User: A helical glutamate, close to a hydrophobic patch, marks this site on a chemotaxis protein from Lachnospiraceae bacterium.

The target sequence: MTTQDREFLDRINKYSEEVLKDIDPQTTHVSEQLNKLRPIMEELASELNMNIEDVFIKYMDLASEQGVEAENKYREDLGPDFDFKL

The starting antibody Fv, numbered sequentially along each chain: VH: QVQLQQSGTELKKPGASVKISCKATGYTSTSPIMEWIKQRPGHGLEWIGEIRPSNGKTNYNENFKGKATFTANTSSNTVYMQLSSLTSEDSAVYYCARPIFFGTLAYWGQGTLVTVSA VL: DIVMTQSQKFMSTSVGDRVSVTCKASQNIGDFLAWYQEKPGQSPKTLIYSANFRASGVPDRFTGSASGTDFTLTITNVQSEDLAEYFCQQSYSRPYTFGGGTKLEIK

Here is the predicted structure of the unmutated complex.
């Protein structure tokens, strides 16, 4: 993972800690949680000159490679139907 | 930008099997998540299932269990769908599609026509 | 399974008009609805996701909206290139399911 990829992840993870802090992970679908990340994804899309869809895709791919840290942040959020990373 | 390139048209006889490939290029990791969609004329679109190559996890629509099998080659960013025991009901265009989230599709492959005839 | 119903299979309109394509979910799906456009001879293209979020590169004359389980794709100032079939899809729960489609014809 490059330094730029780490910085990309860290910005999203920092933002997600703020916007998801009051979310009940057992009752909130992953798609709803990811929609709360839309503002940081839009910001990064503009900065990197990427489609927002590609920013989401990059985040999902990098988070999957880091598995444990991203999964731990969403672990309580996953609920019974959550399955997209595992 | 992500691009999805599927293998070409297939002509098969009943009882045969077929394996369709879908290669992701552009920005992607080595293990892109992929959805598979069936389109028959007059029957609209059906979700077949999905694969996560990074951990090998699959989810199949119940209607396609035993019919479709997903595999992946992570070194080439390619996923495969095999359809077994082909019948005329399997004649369709098959799409791979790259999701933003599970089920929510961002990019579609060009489609692969499979024709099953005696 | 969640049934997605597009009650109008065919619609006809003229360039410059406003048209609305409707889709009804058989249960509450929140905002986990997408709209796809399939032009003749082309693979589907994503127009709208999360009920009202326009995908990159999609003109702002395409607008998605929702009321309860009723979802609407509105096309204003219809253009000749909008000749296509439009599908809704829910991504709330597996199996993900599609509406039956609405073919839009341009006079």
């Amino acid at each position: 993972m490059t330094t730029q990829d780490r910085e990309f992840l860290d910005r999203i993870n920092k933002y997600s800690e703020e916007v998801l802090k009051d979310i009940d992970p057992q009752t909130t679908h992953v798609s709803e949680q990811l929609n709360k990340l839309r503002p940081i994804m839009e910001e990064l899309a503009s900065e990197l000159n990427m489609n927002i869809e590609d920013v989401f895709i990059k985040y999902m791919d990098l988070a999957s490679e880091q598995g444990v840290e991203a999964e731990n942040k969403y672990r309580e959020d996953l609920g019974p139907d959550f399955d997209f990373k595992l | 930008q992500v691009q999805l390139q599927q293998s070409g048209t297939e002509l098969k006889k009943p009882g045969a099997s077929v394996k369709i490939s879908c290669k992701a290029t552009g920005y992607t990791s080595t293990s892109p998540i992929m959805e598979w969609i069936k389109q028959r004329p007059g029957h609209g679109l059906e979700w077949i299932g999905e694969i996560r190559p990074s951990n090998g996890k699959t989810n199949y629509n119940e209607n396609f269990k035993g019919k479709a099998t997903f595999t992946a080659n992570t070194s080439s960013n390619t996923v495969y769908m095999q359809l077994s025991s082909l019948t005329s009901e399997d004649s369709a265009v098959y799409y791979c599609a790259r999701p933003i989230f599970f089920g929510t599709l961002a990019y579609w492959g060009q489609g692969t026509l499979v024709t099953v005839s005696a | 399974d969640i049934v997605m119903t597009q009650s109008q299979k065919f619609m006809s309109t003229s360039v410059g008009d406003r048209v609305s394509v409707t889709c009804k979910a058989s249960q509450n799906i929140g905002d986990f609805l997408a709209w796809y456009q399939e032009k003749p001879g082309q693979s589907p293209k994503t127009l709208i996701y999360s009920a009202n979020f326009r995908a990159s590169g999609v003109p702002d004359r395409f607008t998605g909206s929702a009321s309860g389980t009723d979802f609407t794709l509105t096309i204003t100032n219809v253009q000749s290139e909008d000749l296509a079939e439009y599908f809704c899809q829910q991504s709330y729960s597996r199996p993900y399911t599609f509406g039956g489609g609405t073919k839009l014809e341009i006079k």

How do they meet?

Advisor: That glutamate, target Glu53, hydrogen-bonds to light-chain Tyr49 and Ser56. The heavy-chain CDR3 loop covers target Leu34, Phe56 and Ile57. All structures and outcomes here come from comparing computed models, not from measurement.

User: Is light-chain Ser56Asn a gain or a loss for binding?

Advisor: A predicted loss. The CDR2 serine rests against target Asn51 while bonding to Glu53. The mutant cannot be placed reliably, so it is only an inference that the longer amide fits poorly.

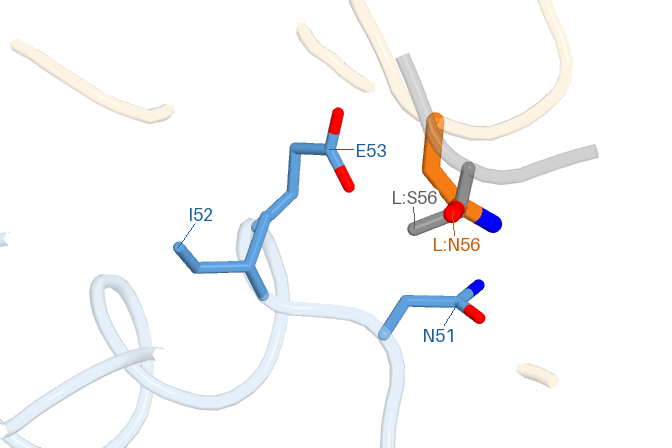
Light-chain Ser56Asn, with the old side chain gray, the new one orange, and target Asn51, Ile52 and Glu53 blue. Each close-up shows one of several predicted models, with close polar atoms joined by dashes; only those that persist from model to model count as bonds in the text.

User: Does heavy-chain Phe102Tyr with light-chain Ser50Arg compromise recognition?

Advisor: Yes, predicted recognition suffers. The original residues only graze target Phe84 and Asn35, respectively, and the mutant's placement is uncertain. Arginine may be unwelcome near target Arg38.

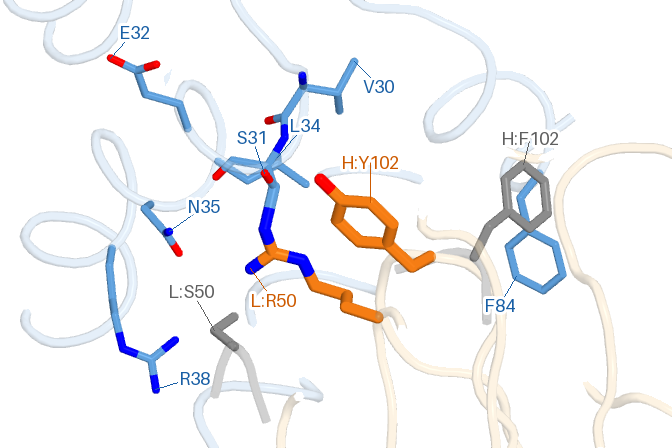
Heavy-chain Phe102Tyr and light-chain Ser50Arg, with target Asn35, Arg38 and Phe84.

User: Is the binder worse after heavy-chain Phe101Tyr with light-chain Ser50Arg?

Advisor: Yes, it is expected to bind worse, with no dependable arrangement. Heavy-chain Phe101 lies against target Leu34 and Phe56, where a hydroxyl could be costly to bury, but the recurring arginine could equally be responsible.

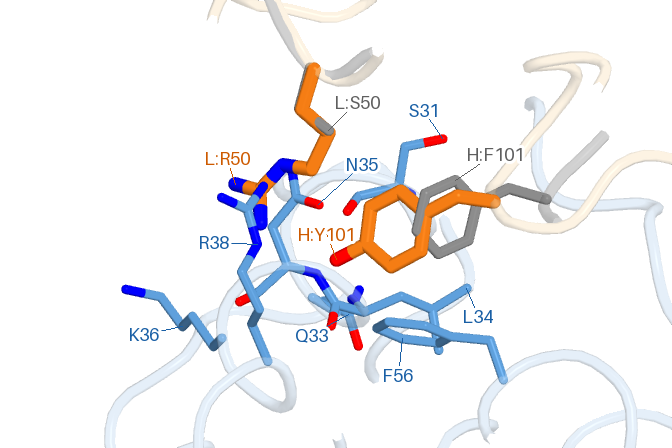
Heavy-chain Phe101Tyr and light-chain Ser50Arg, overlaid on the earlier pose, with target Leu34, Arg38 and Phe56.

User: Would heavy-chain Arg52Lys with light-chain Ser50Phe/Tyr92Lys lose grip?

Advisor: No, its modelled grip tightens, and it replaces the starting design as the baseline. Light-chain Phe50 covers target Val30, Ser31 and Leu34, where serine offered little. Light-chain position 92 gives up target His29, and heavy-chain position 52 still has no lasting contact.

The antibody shifts, bringing heavy-chain Gln1 to target Asn51 and light-chain Asp31 to target Ser31. Heavy-chain Arg98 loses its salt bridge to target Asp61, and heavy-chain Phe101 leaves Leu34. The new aromatic packing is a plausible cause, though it is not isolated.

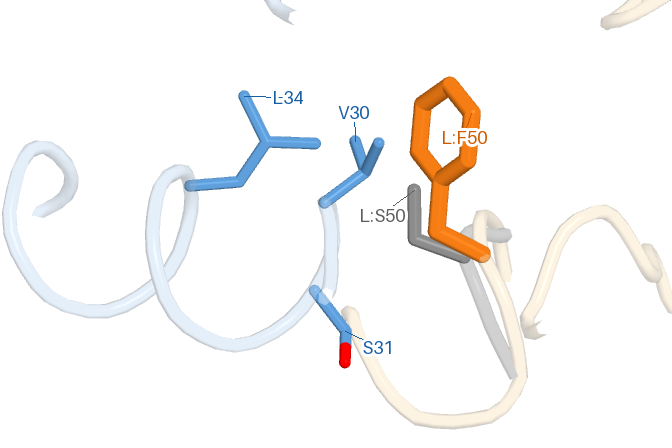
Light-chain Ser50Phe, the old binder overlaid on the new pose, with target Val30, Ser31 and Leu34.

User: Is light-chain Tyr49Lys a gain or a loss, in your view?

Advisor: A large predicted loss. This framework tyrosine both lies against target Glu53 and hydrogen-bonds to it. Lysine yields no trustworthy complex, suggesting that an opposite charge cannot replace a well-placed ring and hydroxyl.

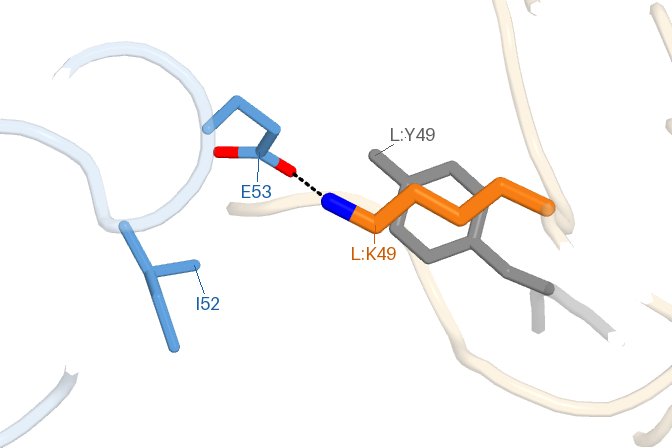
Light-chain Tyr49Lys, with target Ile52 and Glu53.

User: Does heavy-chain Asn55Glu with light-chain Phe50Leu/Ser56Val compromise recognition?

Advisor: Yes, severely in the prediction, which leaves the docking unresolved. Valine lacks the hydroxyl of light-chain Ser56, a residue bonded to target Glu53 and the Ile52 backbone, while leucine removes the ring over target Leu34. Heavy-chain Asn55 has no regular partner. The blame cannot be divided.

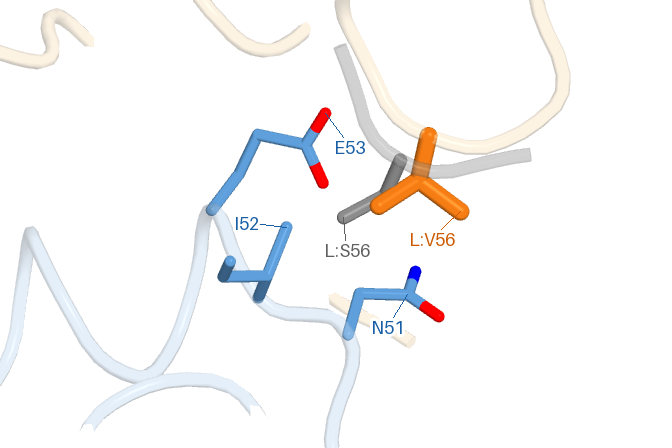
Light-chain Ser56Val, with target Asn51, Ile52 and Glu53.

User: Is heavy-chain Lys52Leu/Phe102Leu with light-chain Arg54Tyr a worse binder than the baseline?

Advisor: Yes, computed binding is worse. Light-chain position 54 loses its backbone hydrogen bond to target Arg38, and the leucines make little or no contact. A shift restores the heavy-chain Arg98 salt bridge and sets heavy-chain Tyr107 against target Asp54, but parts light-chain Asn52 and Phe53 from target Asn35. The light-chain losses may outweigh those gains.

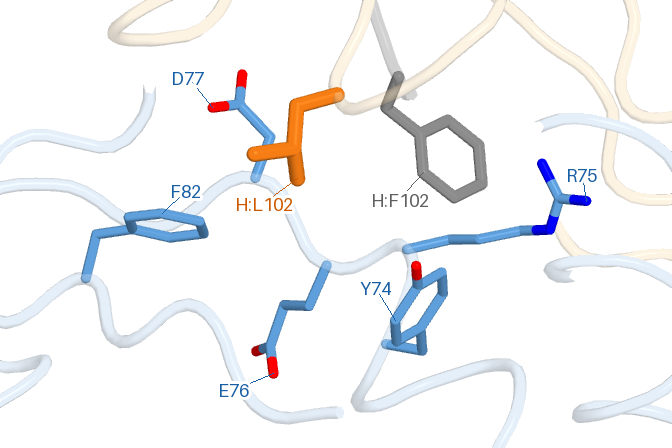
Heavy-chain Phe102Leu, the old binder overlaid on the new pose, with target Tyr74, Arg75 and Phe82.

User: Would heavy-chain Phe101Leu with light-chain Phe53Tyr loosen the grip?

Advisor: Yes, it is predicted to loosen. Leucine reaches target Leu34 and Met60, where the baseline phenylalanine has no firm contact, and tyrosine keeps target Leu34, Asn35, Arg38 and Phe56. These contacts do not explain the loss.

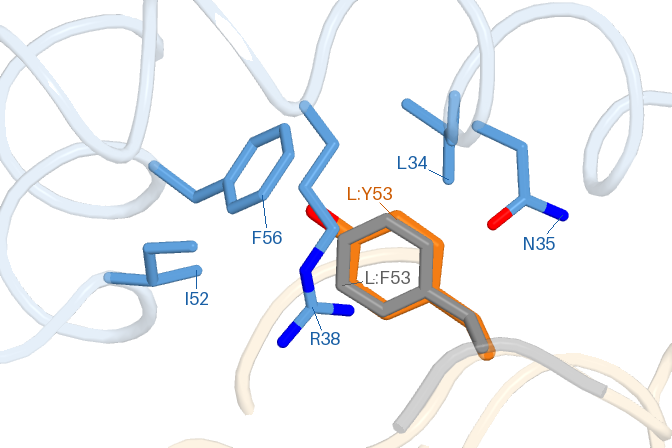
Light-chain Phe53Tyr, with target Leu34, Asn35, Arg38 and Phe56.

User: Do you expect a gain or a loss from heavy-chain Phe102Leu/Tyr107His with light-chain Ser56Arg?

Advisor: A large loss is expected, with no settled binding mode. Heavy-chain Phe102 only brushes the target, but Tyr107 hydrogen-bonds to target Asn51 and Asp54. Histidine may fall short of them, and arginine may crowd the serine's niche beside target Glu53.

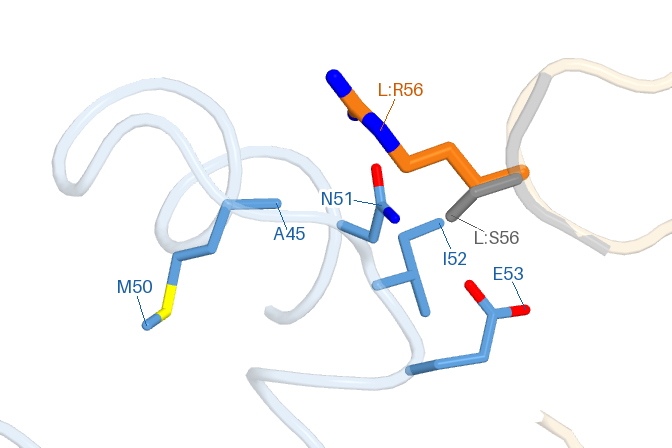
Light-chain Ser56Arg, overlaid on the earlier pose, with target Asn51, Ile52 and Glu53.

User: Does heavy-chain Thr28Asn with light-chain Tyr49Gly/Phe53Thr impair recognition?

Advisor: Yes, predicted recognition falls sharply, and the geometry is unclear. Heavy-chain Thr28 has no stable contact, so the likelier cause is stripping the light-chain rings from target Glu53 and from the Leu34 and Phe56 patch.

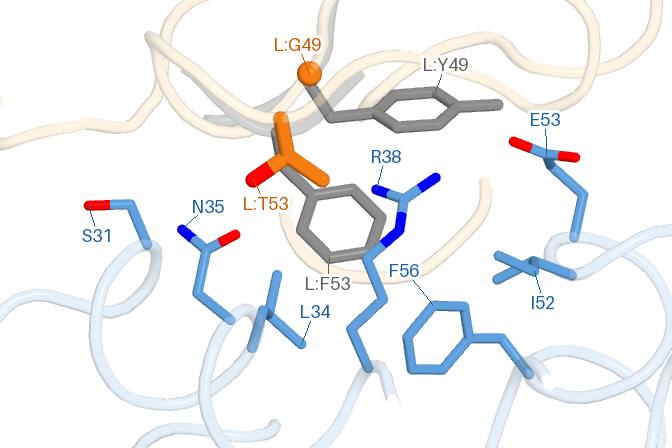
Light-chain Tyr49Gly/Phe53Thr, overlaid on the earlier pose, with target Leu34, Glu53 and Phe56.

User: Is the binder worse after heavy-chain Pro99Ala/Phe102Thr?

Advisor: No, it is predicted to bind better and becomes the baseline. Alanine just reaches target Ile57, and threonine drops a glancing contact with target Gly79. As the antibody shifts, heavy-chain Tyr107 trades packing against target Ile57 for Asp54. Losing a rigid proline and a bulky ring may let CDR3 settle, but neither change earns the credit alone.

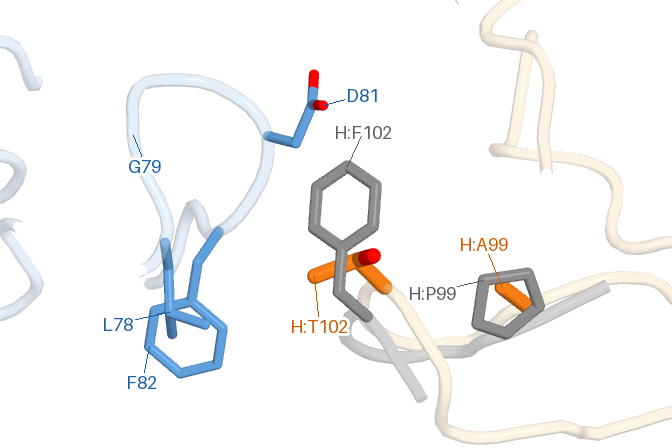
Heavy-chain Pro99Ala/Phe102Thr, with target Leu78, Gly79, Asp81 and Phe82.

User: Would heavy-chain Ala99Phe/Thr102Tyr with light-chain Phe53Asp lose grip?

Advisor: Yes, its modelled grip loosens greatly, with no credible placement. Light-chain Phe53 nestles among target Leu34, Asn35, Arg38, Ile52 and Phe56, probably too greasy a spot for aspartate despite the arginine. The new heavy-chain rings might also crowd CDR3.

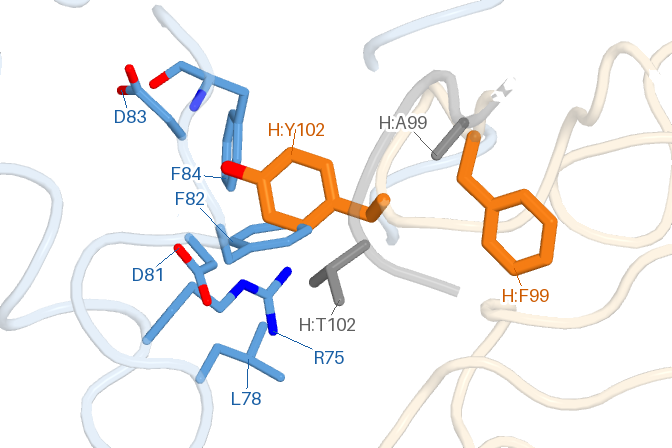
Heavy-chain Ala99Phe/Thr102Tyr, overlaid on the earlier pose, with target Leu78, Phe82 and Phe84.

User: Is heavy-chain Ser29Ala/Phe101Tyr with light-chain Lys92Tyr a gain or a loss?

Advisor: A large computed loss, and the complex is poorly defined. Heavy-chain Phe101 now sits against target Met60 and Phe82, while the other replaced residues only skim the surface. A hydroxyl in that nonpolar patch is again a suspect, but is not isolated.

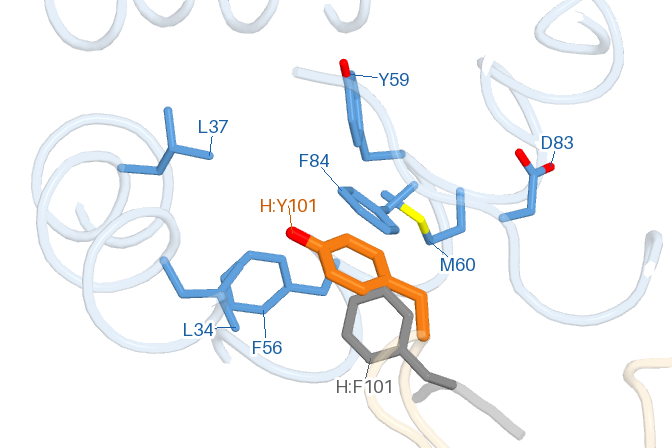
Heavy-chain Phe101Tyr, overlaid on the earlier pose, with target Leu34, Phe56 and Met60.

User: Does heavy-chain Met34Leu compromise recognition?

Advisor: No, predicted recognition is about the same, and the baseline keeps methionine. The antibody shifts, but neither side chain at this CDR1 position engages the target consistently.

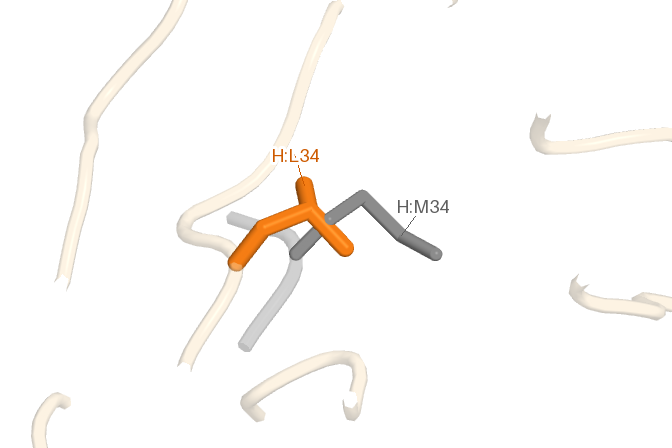
Heavy-chain Met34Leu, with no target residue near enough to draw.

User: Is heavy-chain Ile33Glu a worse binder than the baseline?

Advisor: No, it is expected to bind better, and the change is carried forward. Neither residue holds the target directly, but neighbouring heavy-chain Ser29 and Ser31 gain hydrogen bonds to target Asp61. Heavy-chain Arg98 leaves target Ile57, light-chain Asp31 stops packing against target Val30, and light-chain Ser56 loses its side-chain bond to Glu53. The benefit seems indirect, perhaps through the seating of heavy-chain CDR1.

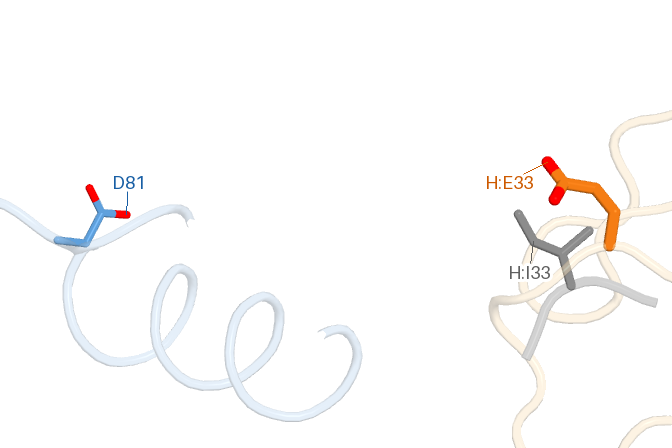
Heavy-chain Ile33Glu, with target Asp81.

User: Would a light-chain Asp31Leu mutant lose grip?

Advisor: Yes, its predicted grip is far looser. This CDR1 aspartate hydrogen-bonds to the backbone of target Val30 and Ser31, and to that serine's hydroxyl. Leucine is similar in size but keeps only the packing against target His29, so the polar bonds appear to be what matters.

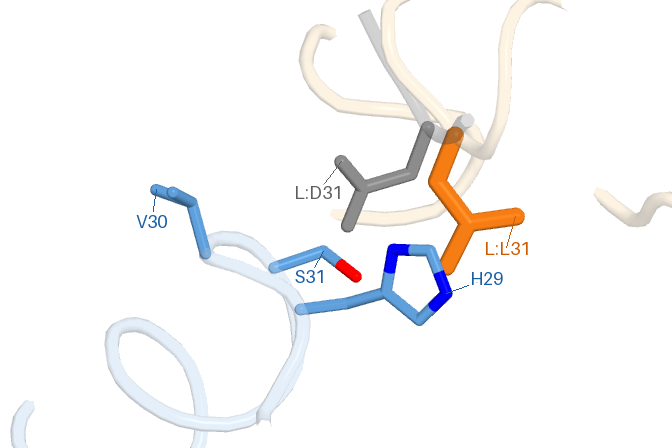
Light-chain Asp31Leu, with target His29, Val30 and Ser31.

User: Would you call heavy-chain Tyr107Leu a gain or a loss?

Advisor: A large modelled loss. Tyrosine bonds to target Asn51 and Asp54 and leans on Glu53 and Asp54. The mutant finds no convincing position, probably because leucine supplies neither the hydroxyl nor the flat ring.

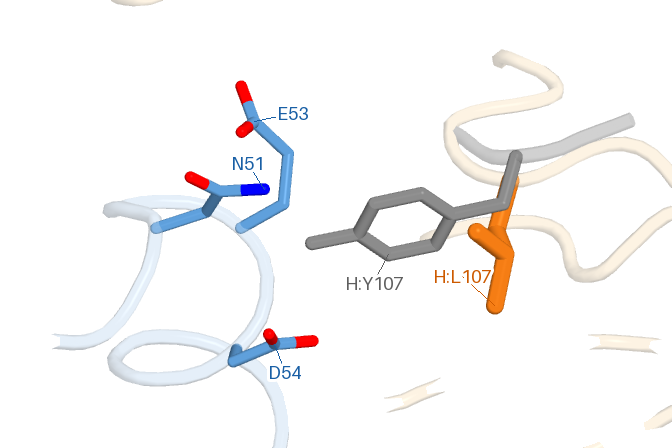
Heavy-chain Tyr107Leu, overlaid on the earlier pose, with target Asn51, Glu53 and Asp54.

User: Does light-chain Tyr49Trp compromise recognition?

Advisor: Yes, predicted recognition is far worse. Tryptophan still bonds to target Glu53, but packs against Phe56 instead. Heavy-chain Ile100 loses target Phe56, and light-chain Asp31 loses its bond to the target Val30 backbone. Heavy-chain Glu33, Glu35 and Glu50 gain salt bridges to target Lys85, apparently too little to offset disruption by the larger ring.

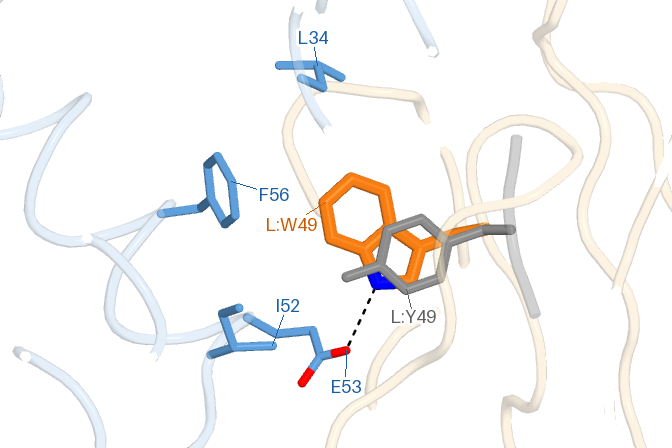
Light-chain Tyr49Trp, with target Leu34, Ile52, Glu53 and Phe56.

User: Which design is best overall?

Advisor: The one with heavy-chain Ile33Glu/Arg52Lys/Pro99Ala/Phe102Thr and light-chain Ser50Phe/Tyr92Lys. It is predicted to bind far better than the start, with moderate confidence in its interface.

Its sequence: VH: QVQLQQSGTELKKPGASVKISCKATGYTSTSPEMEWIKQRPGHGLEWIGEIKPSNGKTNYNENFKGKATFTANTSSNTVYMQLSSLTSEDSAVYYCARAIFTGTLAYWGQGTLVTVSA VL: DIVMTQSQKFMSTSVGDRVSVTCKASQNIGDFLAWYQEKPGQSPKTLIYFANFRASGVPDRFTGSASGTDFTLTITNVQSEDLAEYFCQQSKSRPYTFGGGTKLEIK

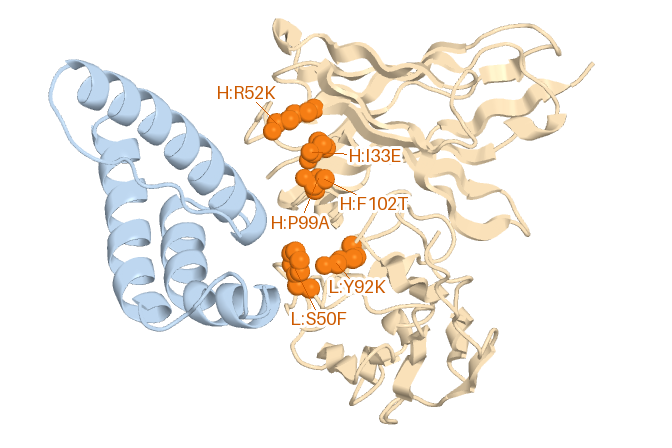
The whole final complex, with the target pale blue, the binder pale orange and side chains that differ from the start as orange spheres.

User: What does this target want from a binder?

Advisor: The predictions favor precisely fitted polar contacts around an aromatic core. Single changes give the clearest support: tyrosine at light-chain 49 for target Glu53, tyrosine at heavy-chain 107 for target Asn51 and Asp54, a small serine at light-chain 56 beside target Asn51, and aspartate at light-chain 31 for target Val30 and Ser31.

With less certainty, since those changes come in groups, they favor phenylalanines at light-chain 50 and 53 and heavy-chain 101, covering target Val30, Leu34, Phe56 and Met60, along with small residues at heavy-chain 99 and 102. Glutamate at heavy-chain 33 seems to help nearby serines reach target Asp61.

They argue against adding charge or hydroxyls to the hydrophobic patch, enlarging light-chain Ser56, or trading a fitted tyrosine for mere charge, bulk or hydrophobicity.